# Mutations in a nanobody designed against glutathione peroxidase

The target was glutathione peroxidase from Nitrobacteraceae.

Target sequence: MTETIENPPLPDRLSVDPRSPYYNEAVLQRDVGIRFKGAEKSNVEEYCVSEGWVRVPAGAAKDRHGNPLLIKLSGEVEPYYRD

Starting nanobody, numbered sequentially along the chain: DVQLVESGGGLVQPGGSLRLSCAASGDISSIDAIGWYRQAPGKQRELVATISDSGDTAYADSVKGRFTISRDNAKNTVYLQMNSLRPEDTAVYYCNAMVFPGGSDDIQYWGQGTLVTVSS

Predicted structure:
């Protein structure tokens, strides 16, 4: 049996961190892309359209707890579905 | 192709201050963030501070309240003001520029590093 599910509306703010209040499994199960300042940006951990930022890993750097260190980049954010 | 040149390192006593500079040249309009990393002997390189092209800053917990990152856009230079220096701040400090090209992996450019030694 094949299921086809329409993409849910993209939220204003979305995080891949399950501990975040902005985590959304239904959206994250889809192929979500992010355009940042008009260009596609990979490795986005969190975005917010209304505030105009993304959070991305600072390379391979880790904090003292072993979590990726994130940096916030301000600019125009346009999330979209690739699928 | 971004070139980064660090300066301002040196020997300082504990409690002292230094200001590091990172002058950027080349394709600087593509830079999304500039930051400072440091590497002590026998340790992994660690993030110290970053500043984005829009001025958003982030700091490692170990330096918050003591270090300040700032940017002079007219000079294409980023500064790290280091106050209340401690022996554990001894490291080679590297300037880093991050570029996020569409559809591909992030690109990082590194300077050659400037040595900071905090010792009595």
């Amino acid at each position: 049996m094949t299921e086809t599910i329409e993409n849910p509306p993209l939220p204003d703010r979305l995080s891949v961190d399950p501990r975040s209040p902005y985590y959304n499994e239904a959206v994250l199960q889809r192929d979500v892309g992010i355009r940042f300042k008009g260009a596609e940006k990979s490795n986005v951990e969190e975005y917010c359209v209304s505030e105009g930022w993304v959070r991305v890993p600072a390379g391979a750097a880790k904090d003292r707890h072993g979590n990726p260190l994130l940096i916030k980049l301000s600019g125009e954010v346009e999330p979209y579905y690739r699928d | 192709d971004v070139q980064l040149v660090e300066s301002g390192g040196g020997l300082v006593q504990p409690g002292g201050s230094l200001r590091l500079s990172c002058a950027a040249s080349g394709d600087i309009s593509s830079i999304d963030a500039i930051g400072w990393y440091r590497q002590a002997p026998g340790k992994q390189r660690e993030l110290v501070a970053t500043i984005s092209d829009s001025g958003d800053t982030a700091y490692a917990d170990s330096v918050k309240g003591r270090f300040t990152i700032s940017r002079d856009n007219a000079k294409n230079t980023v500064y790290l003001q280091m106050n209340s220096l401690r022996p554990e701040d001894t490291a080679v400090y590297y300037c880093n520029a991050m570029v996020f090209p569409g559809g591909s992996d992030d690109i990082q450019y590194w300077g050659q590093g400037t040595l900071v030694t905090v010792s009595s």

All structures, and every gain, loss or neutral effect described here, were computational estimates rather than measurements.

## Met98Arg

Met98Arg, in CDR3 of the nanobody, was predicted to bind more tightly than the starting design. Methionine had rested against target Ile71, whereas arginine formed a hydrogen bond to the backbone of target Pro57. Elsewhere, nanobody Asp32 gained contact with target Leu73, nanobody Ser52 met target Ile71, and framework Leu47 moved from target Leu69 to Ala58. Arginine's length and hydrogen-bond donors probably suited it to reaching the backbone, although the surrounding changes may also have contributed. This variant became the running best.

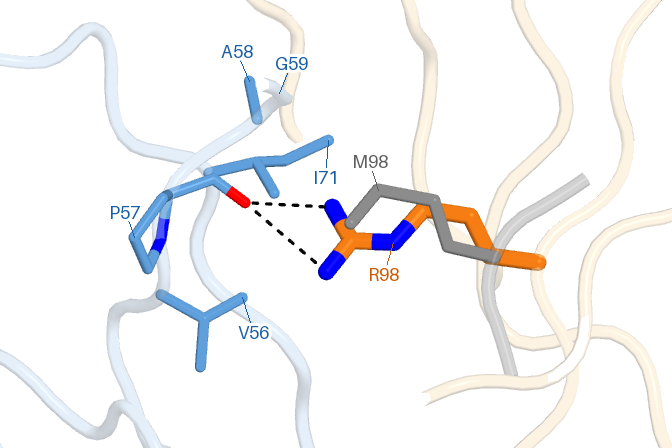
Met98Arg, with the old side chain in gray, the new one in orange, and target Val56, Pro57, Ala58, Gly59 and Ile71 in blue. Throughout, dashed lines are the polar contacts of just the one model drawn; the description keeps to bonds found in a majority of the models.

## Gly102Thr

Gly102Thr, in CDR3, ranked lower than the running best and was dropped. Glycine had grazed target Ala39, and threonine made similarly marginal contact with target Glu40. Nanobody Ser52 and Asp56 both lost their packing against target Ile71. A branched residue may have restricted the loop enough to alter how CDR2 met the target.

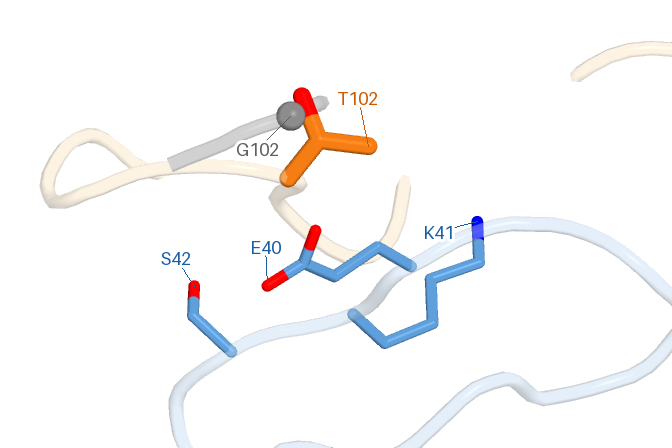
Gly102Thr near target Glu40, Lys41 and Ser42, with the previous binder superimposed on the new pose.

## Asp105Glu

The CDR3 mutation Asp105Glu left predicted binding essentially unchanged and was not retained. Aspartate had only brushed target Ser42, and glutamate found no consistent partner. With the negative charge preserved and little contact to lose, the extra methylene group apparently mattered little.

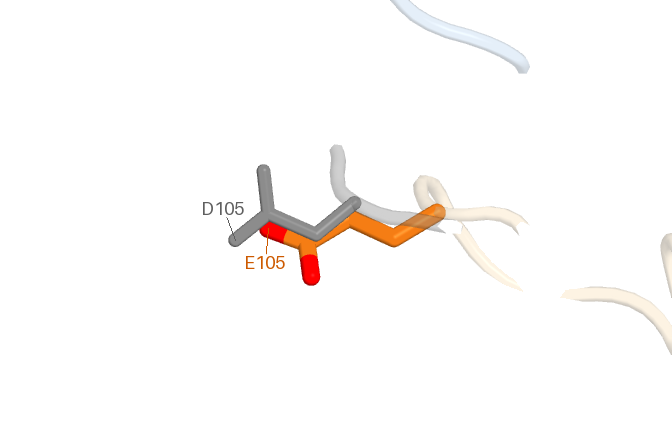
Asp105Glu, with no target residue close enough to be drawn.

## Asp106His

Asp106His, also in CDR3, underperformed in silico, so the running best stood. Aspartate had formed a salt bridge with target Lys41, while histidine kept no stable contact. Nanobody Asp53 gained a hydrogen bond to the backbone of target Ser74, but this evidently did not compensate. Histidine is mostly uncharged at neutral pH, which probably made it a poor partner for the lysine.

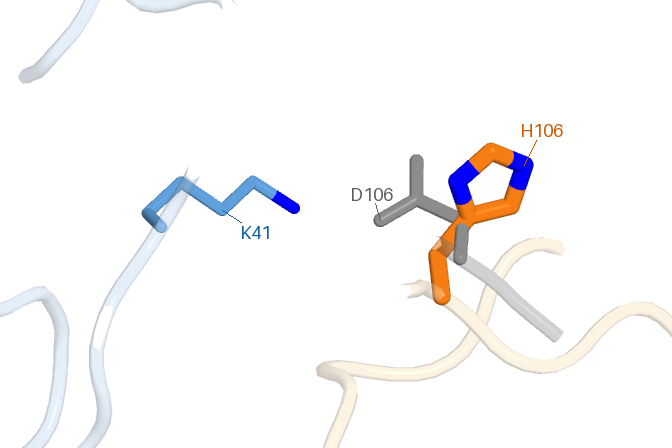
Asp106His shown with target Lys41.

## Ser54His

In CDR2, Ser54His was predicted to diminish binding and was set aside. Serine had made a hydrogen bond to target Ser74. The histidine variant could not be placed reliably on the target, so its contacts were unknown. One possibility was that the ring did not fit where the small hydroxyl group had bonded.

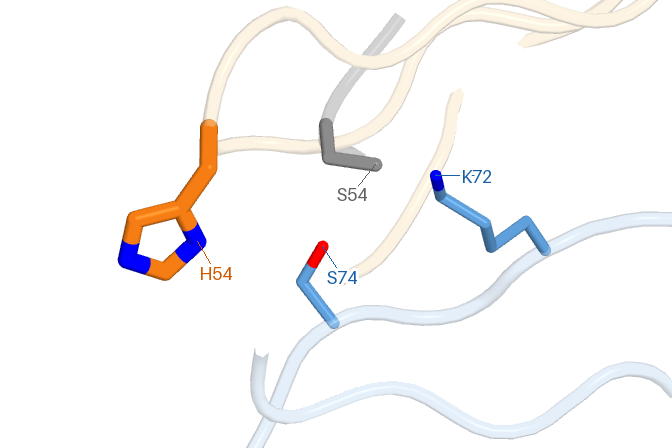
Ser54His beside target Lys72 and Ser74.

## Gly103Leu

The CDR3 variant Gly103Leu ranked about level with the running best and was not adopted. Glycine had lain at the edge of contact with target Glu40 and Lys41, and leucine made no lasting contact. The position seemed to tolerate bulk without offering a hydrophobic surface for the leucine to cover.

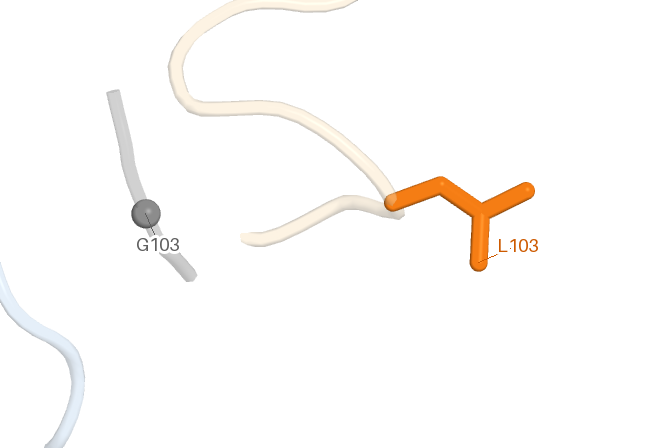
Gly103Leu, with the previous binder superimposed on the new pose and no target residue near enough to show.

## Arg98Thr

With Arg98Thr in CDR3, the nanobody was predicted to bind more weakly. The hydrogen bond to the backbone of target Pro57 disappeared, and threonine had no regular partner. Although it can donate a hydrogen bond, it was probably too short to span the gap. Nanobody Ser54 gained a bond to the backbone of target Lys72, and framework Asp61 packed against target Arg64, but these did not appear to offset the loss. Arginine was kept.

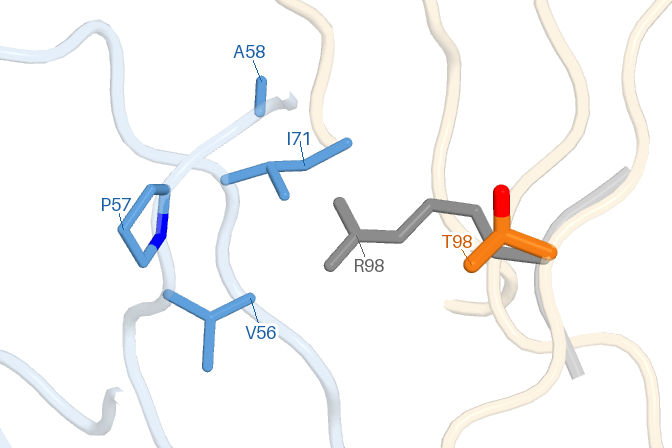
Arg98Thr with target Val56, Pro57, Ala58 and Ile71.

## Gly102Ala

Gly102Ala underperformed the running best in silico and was discarded. This CDR3 glycine had made only glancing contact with target Ala39, and the variant gave no dependable binding orientation. Because both alanine and threonine ranked lower, the loop may have needed a backbone shape that favors glycine, though the contacts did not establish this.

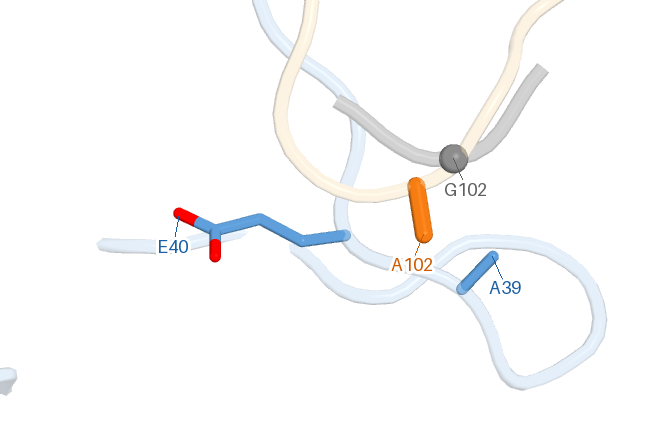
Gly102Ala near target Ala39 and Glu40.

## Asp53Ser

Asp53Ser, in CDR2, made no appreciable difference to predicted binding and was not carried forward. Aspartate had formed a salt bridge with target Lys37 in the starting design, but in the running best it merely skimmed target Ser74. Serine made no persistent contact. The negative charge therefore seemed dispensable in this background.

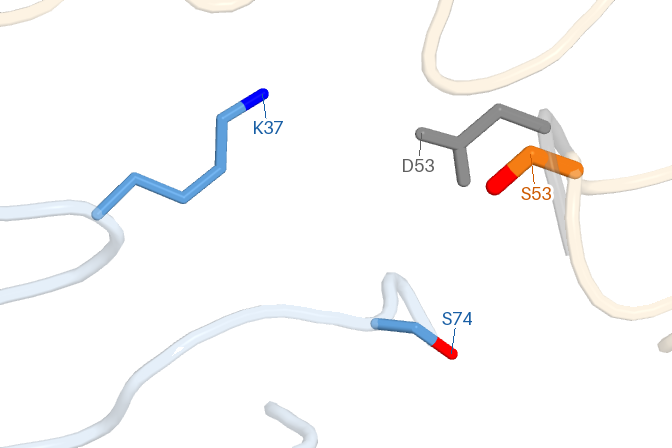
Asp53Ser with target Lys37 and Ser74.

## Ser52Thr

The CDR2 variant Ser52Thr ranked far lower than the running best and was rejected. Serine had packed against target Ile71 and hydrogen-bonded to the backbone of target Lys72. No trustworthy arrangement of the complex emerged with threonine. Since threonine keeps the hydroxyl and adds only a methyl branch, the size of the loss suggested that there was very little room beside this target strand.

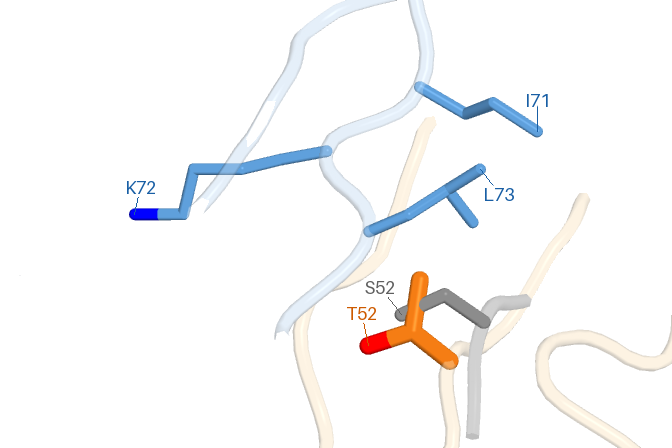
Ser52Thr alongside target Ile71, Lys72 and Leu73.

## Asp53Asn

Asp53Asn, in CDR2, was predicted to boost binding. Where aspartate had hardly reached target Ser74, asparagine packed against it and formed a hydrogen bond to its backbone. Nanobody Ser54 also gained a bond to the backbone of target Lys72. Removing the charge was unlikely to be the whole explanation, because serine had brought no benefit. The amide, which reaches farther than serine and can donate hydrogen bonds as charged aspartate cannot, probably mattered. The running best became Asp53Asn+Met98Arg.

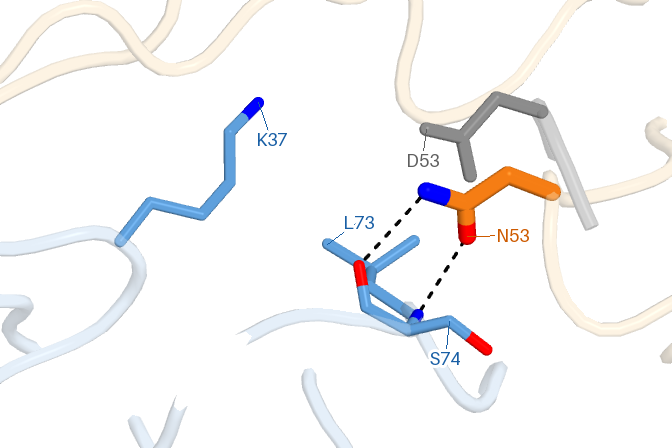
Asp53Asn with target Lys37, Leu73 and Ser74.

## Arg98Leu

The CDR3 variant Arg98Leu was predicted to bind much more weakly and was not kept. Arginine had bonded to the backbone of target Pro57 while lying close to the like charge of target Lys41. Leucine removed that potential repulsion but made no sustained contact of its own. The backbone bond appeared to be worth more than any relief from the neighboring charge.

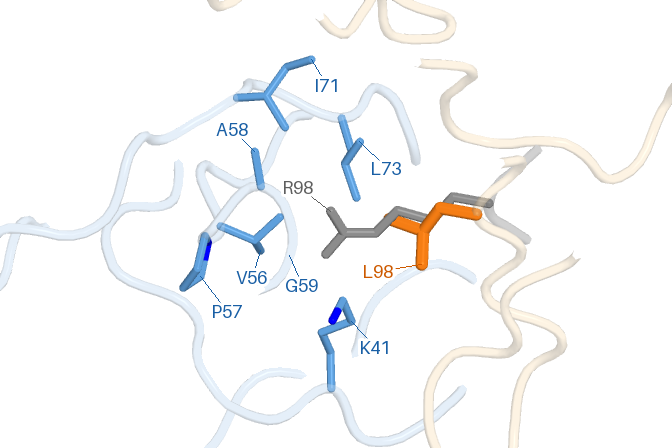
Arg98Leu among target residues including Lys41, Val56, Pro57, Ile71 and Leu73.

## Ser52Gly

Ser52Gly, in CDR2, performed on a par with the running best in silico and did not replace it. Serine's packing against target Ile71 and its bond to the backbone of target Lys72 gave way to faint contacts with target Ile71, Lys72 and Leu73. That these could be given up at no clear cost suggested that small size mattered more here than the hydroxyl.

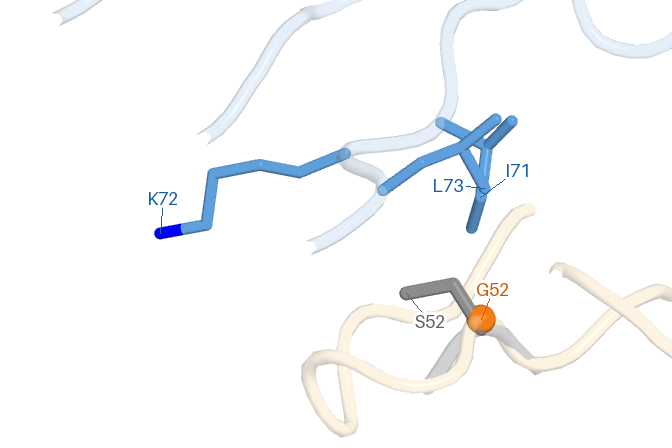
Ser52Gly beside target Ile71, Lys72 and Leu73.

## Ser52Ala

Ser52Ala, at the same CDR2 position, outperformed the running best in silico. Alanine preserved the packing against target Ile71 while giving up the hydrogen bond to the backbone of target Lys72. Its methyl group plausibly supplied nonpolar contact that glycine lacked, without the bulk of threonine or the cost of removing water from serine's hydroxyl. The running best became Ser52Ala+Asp53Asn+Met98Arg.

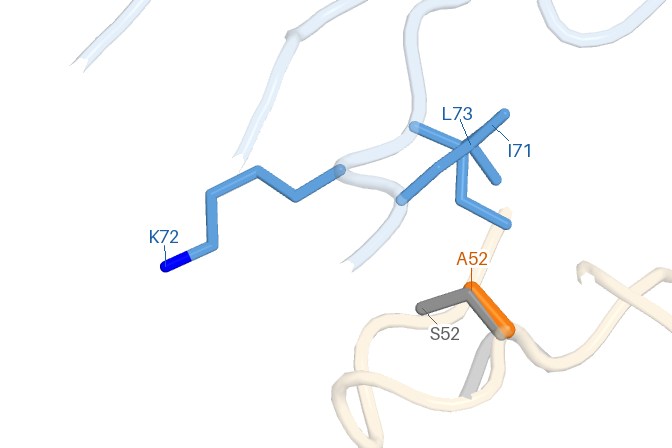
Ser52Ala with target Ile71, Lys72 and Leu73.

## Asp106Lys

Asp106Lys, in CDR3, was predicted to diminish binding sharply, and aspartate was retained. The mutation removed the acid that had formed a salt bridge with target Lys41, and the variant's position on the target was too uncertain to assign contacts. Repulsion between the two lysines would be consistent with a larger loss than histidine had caused, although the two mutations were made in different backgrounds.

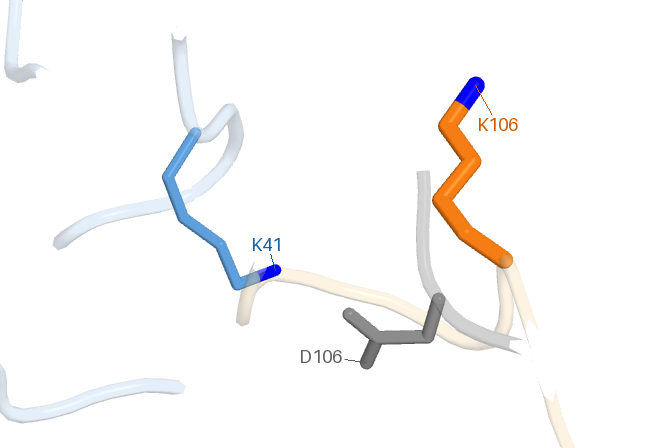
Asp106Lys near target Lys41, with the variant superimposed on the earlier design's pose.

## Arg98Ile

Arg98Ile, in CDR3, ranked far lower, leaving the running best unchanged. Isoleucine removed the positive charge near target Lys41, but it lost the bond to the backbone of target Pro57 and did not engage the target consistently. As with threonine and leucine, a shorter, branched side chain seemed unable to replace arginine's reach.

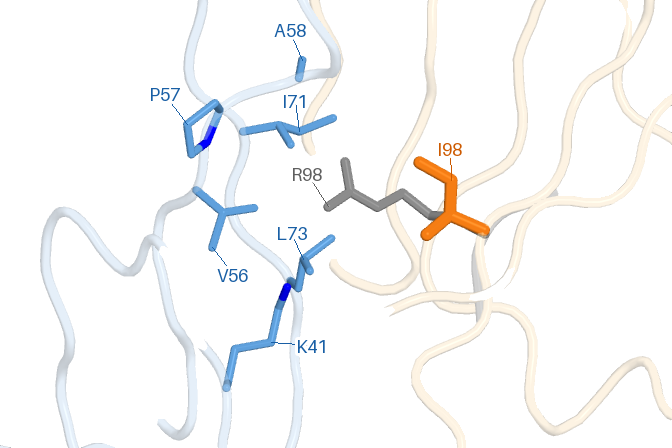
Arg98Ile among target Lys41, Val56, Pro57, Ala58, Ile71 and Leu73.

## Ser52Ala+Asp53Asn+Met98Arg

The best design overall was Ser52Ala+Asp53Asn+Met98Arg. It ranked far higher than the starting nanobody, and its interface was predicted with confidence.

Final sequence: DVQLVESGGGLVQPGGSLRLSCAASGDISSIDAIGWYRQAPGKQRELVATIANSGDTAYADSVKGRFTISRDNAKNTVYLQMNSLRPEDTAVYYCNARVFPGGSDDIQYWGQGTLVTVSS

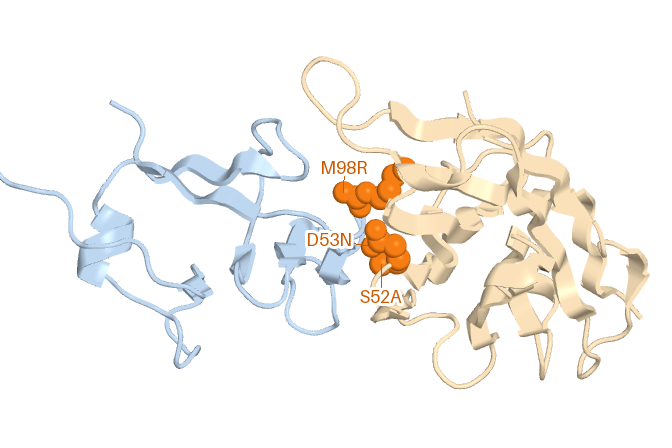
The whole final complex, with the target in pale blue, the binder in pale orange and the side chains of Ser52Ala+Asp53Asn+Met98Arg as orange spheres.

## What the predictions favored

The predictions favored a close fit between CDR2 and the target strand from Ile71 to Ser74. Nanobody Thr50, Ala52 and Asp56 packed against target Ile71, nanobody Ser54 and Asp56 bonded to the backbone of target Lys72, and nanobody Asn53 bonded to that of target Ser74. Among the residues tried in CDR2, the preferences were a small nonpolar side chain at 52, a neutral amide at 53 and a small polar one at 54.

In CDR3, the models favored a long hydrogen-bond donor, arginine, at 98 to reach the backbone of target Pro57, glycine at 102, and an acid at 106 to pair with target Lys41. In the final complex, nanobody Asp105 also paired with that lysine, and nanobody Phe100 lay against target Phe36, Ala39 and Lys41. CDR1 Asp32 formed a salt bridge with target Lys37, while framework Leu47 and Asp61 met the target loop spanning Ala58 to Arg64. Nanobody Phe100 and these CDR1 and framework residues were never mutated, so their importance remained untested.

The predictions disfavored branching at nanobody position 52, a bulky ring at 54, shorter branched residues at 98, alanine or threonine at 102, and removal or especially reversal of the charge at 106. Adding leucine at 103 or lengthening the acid at 105 brought no predicted benefit.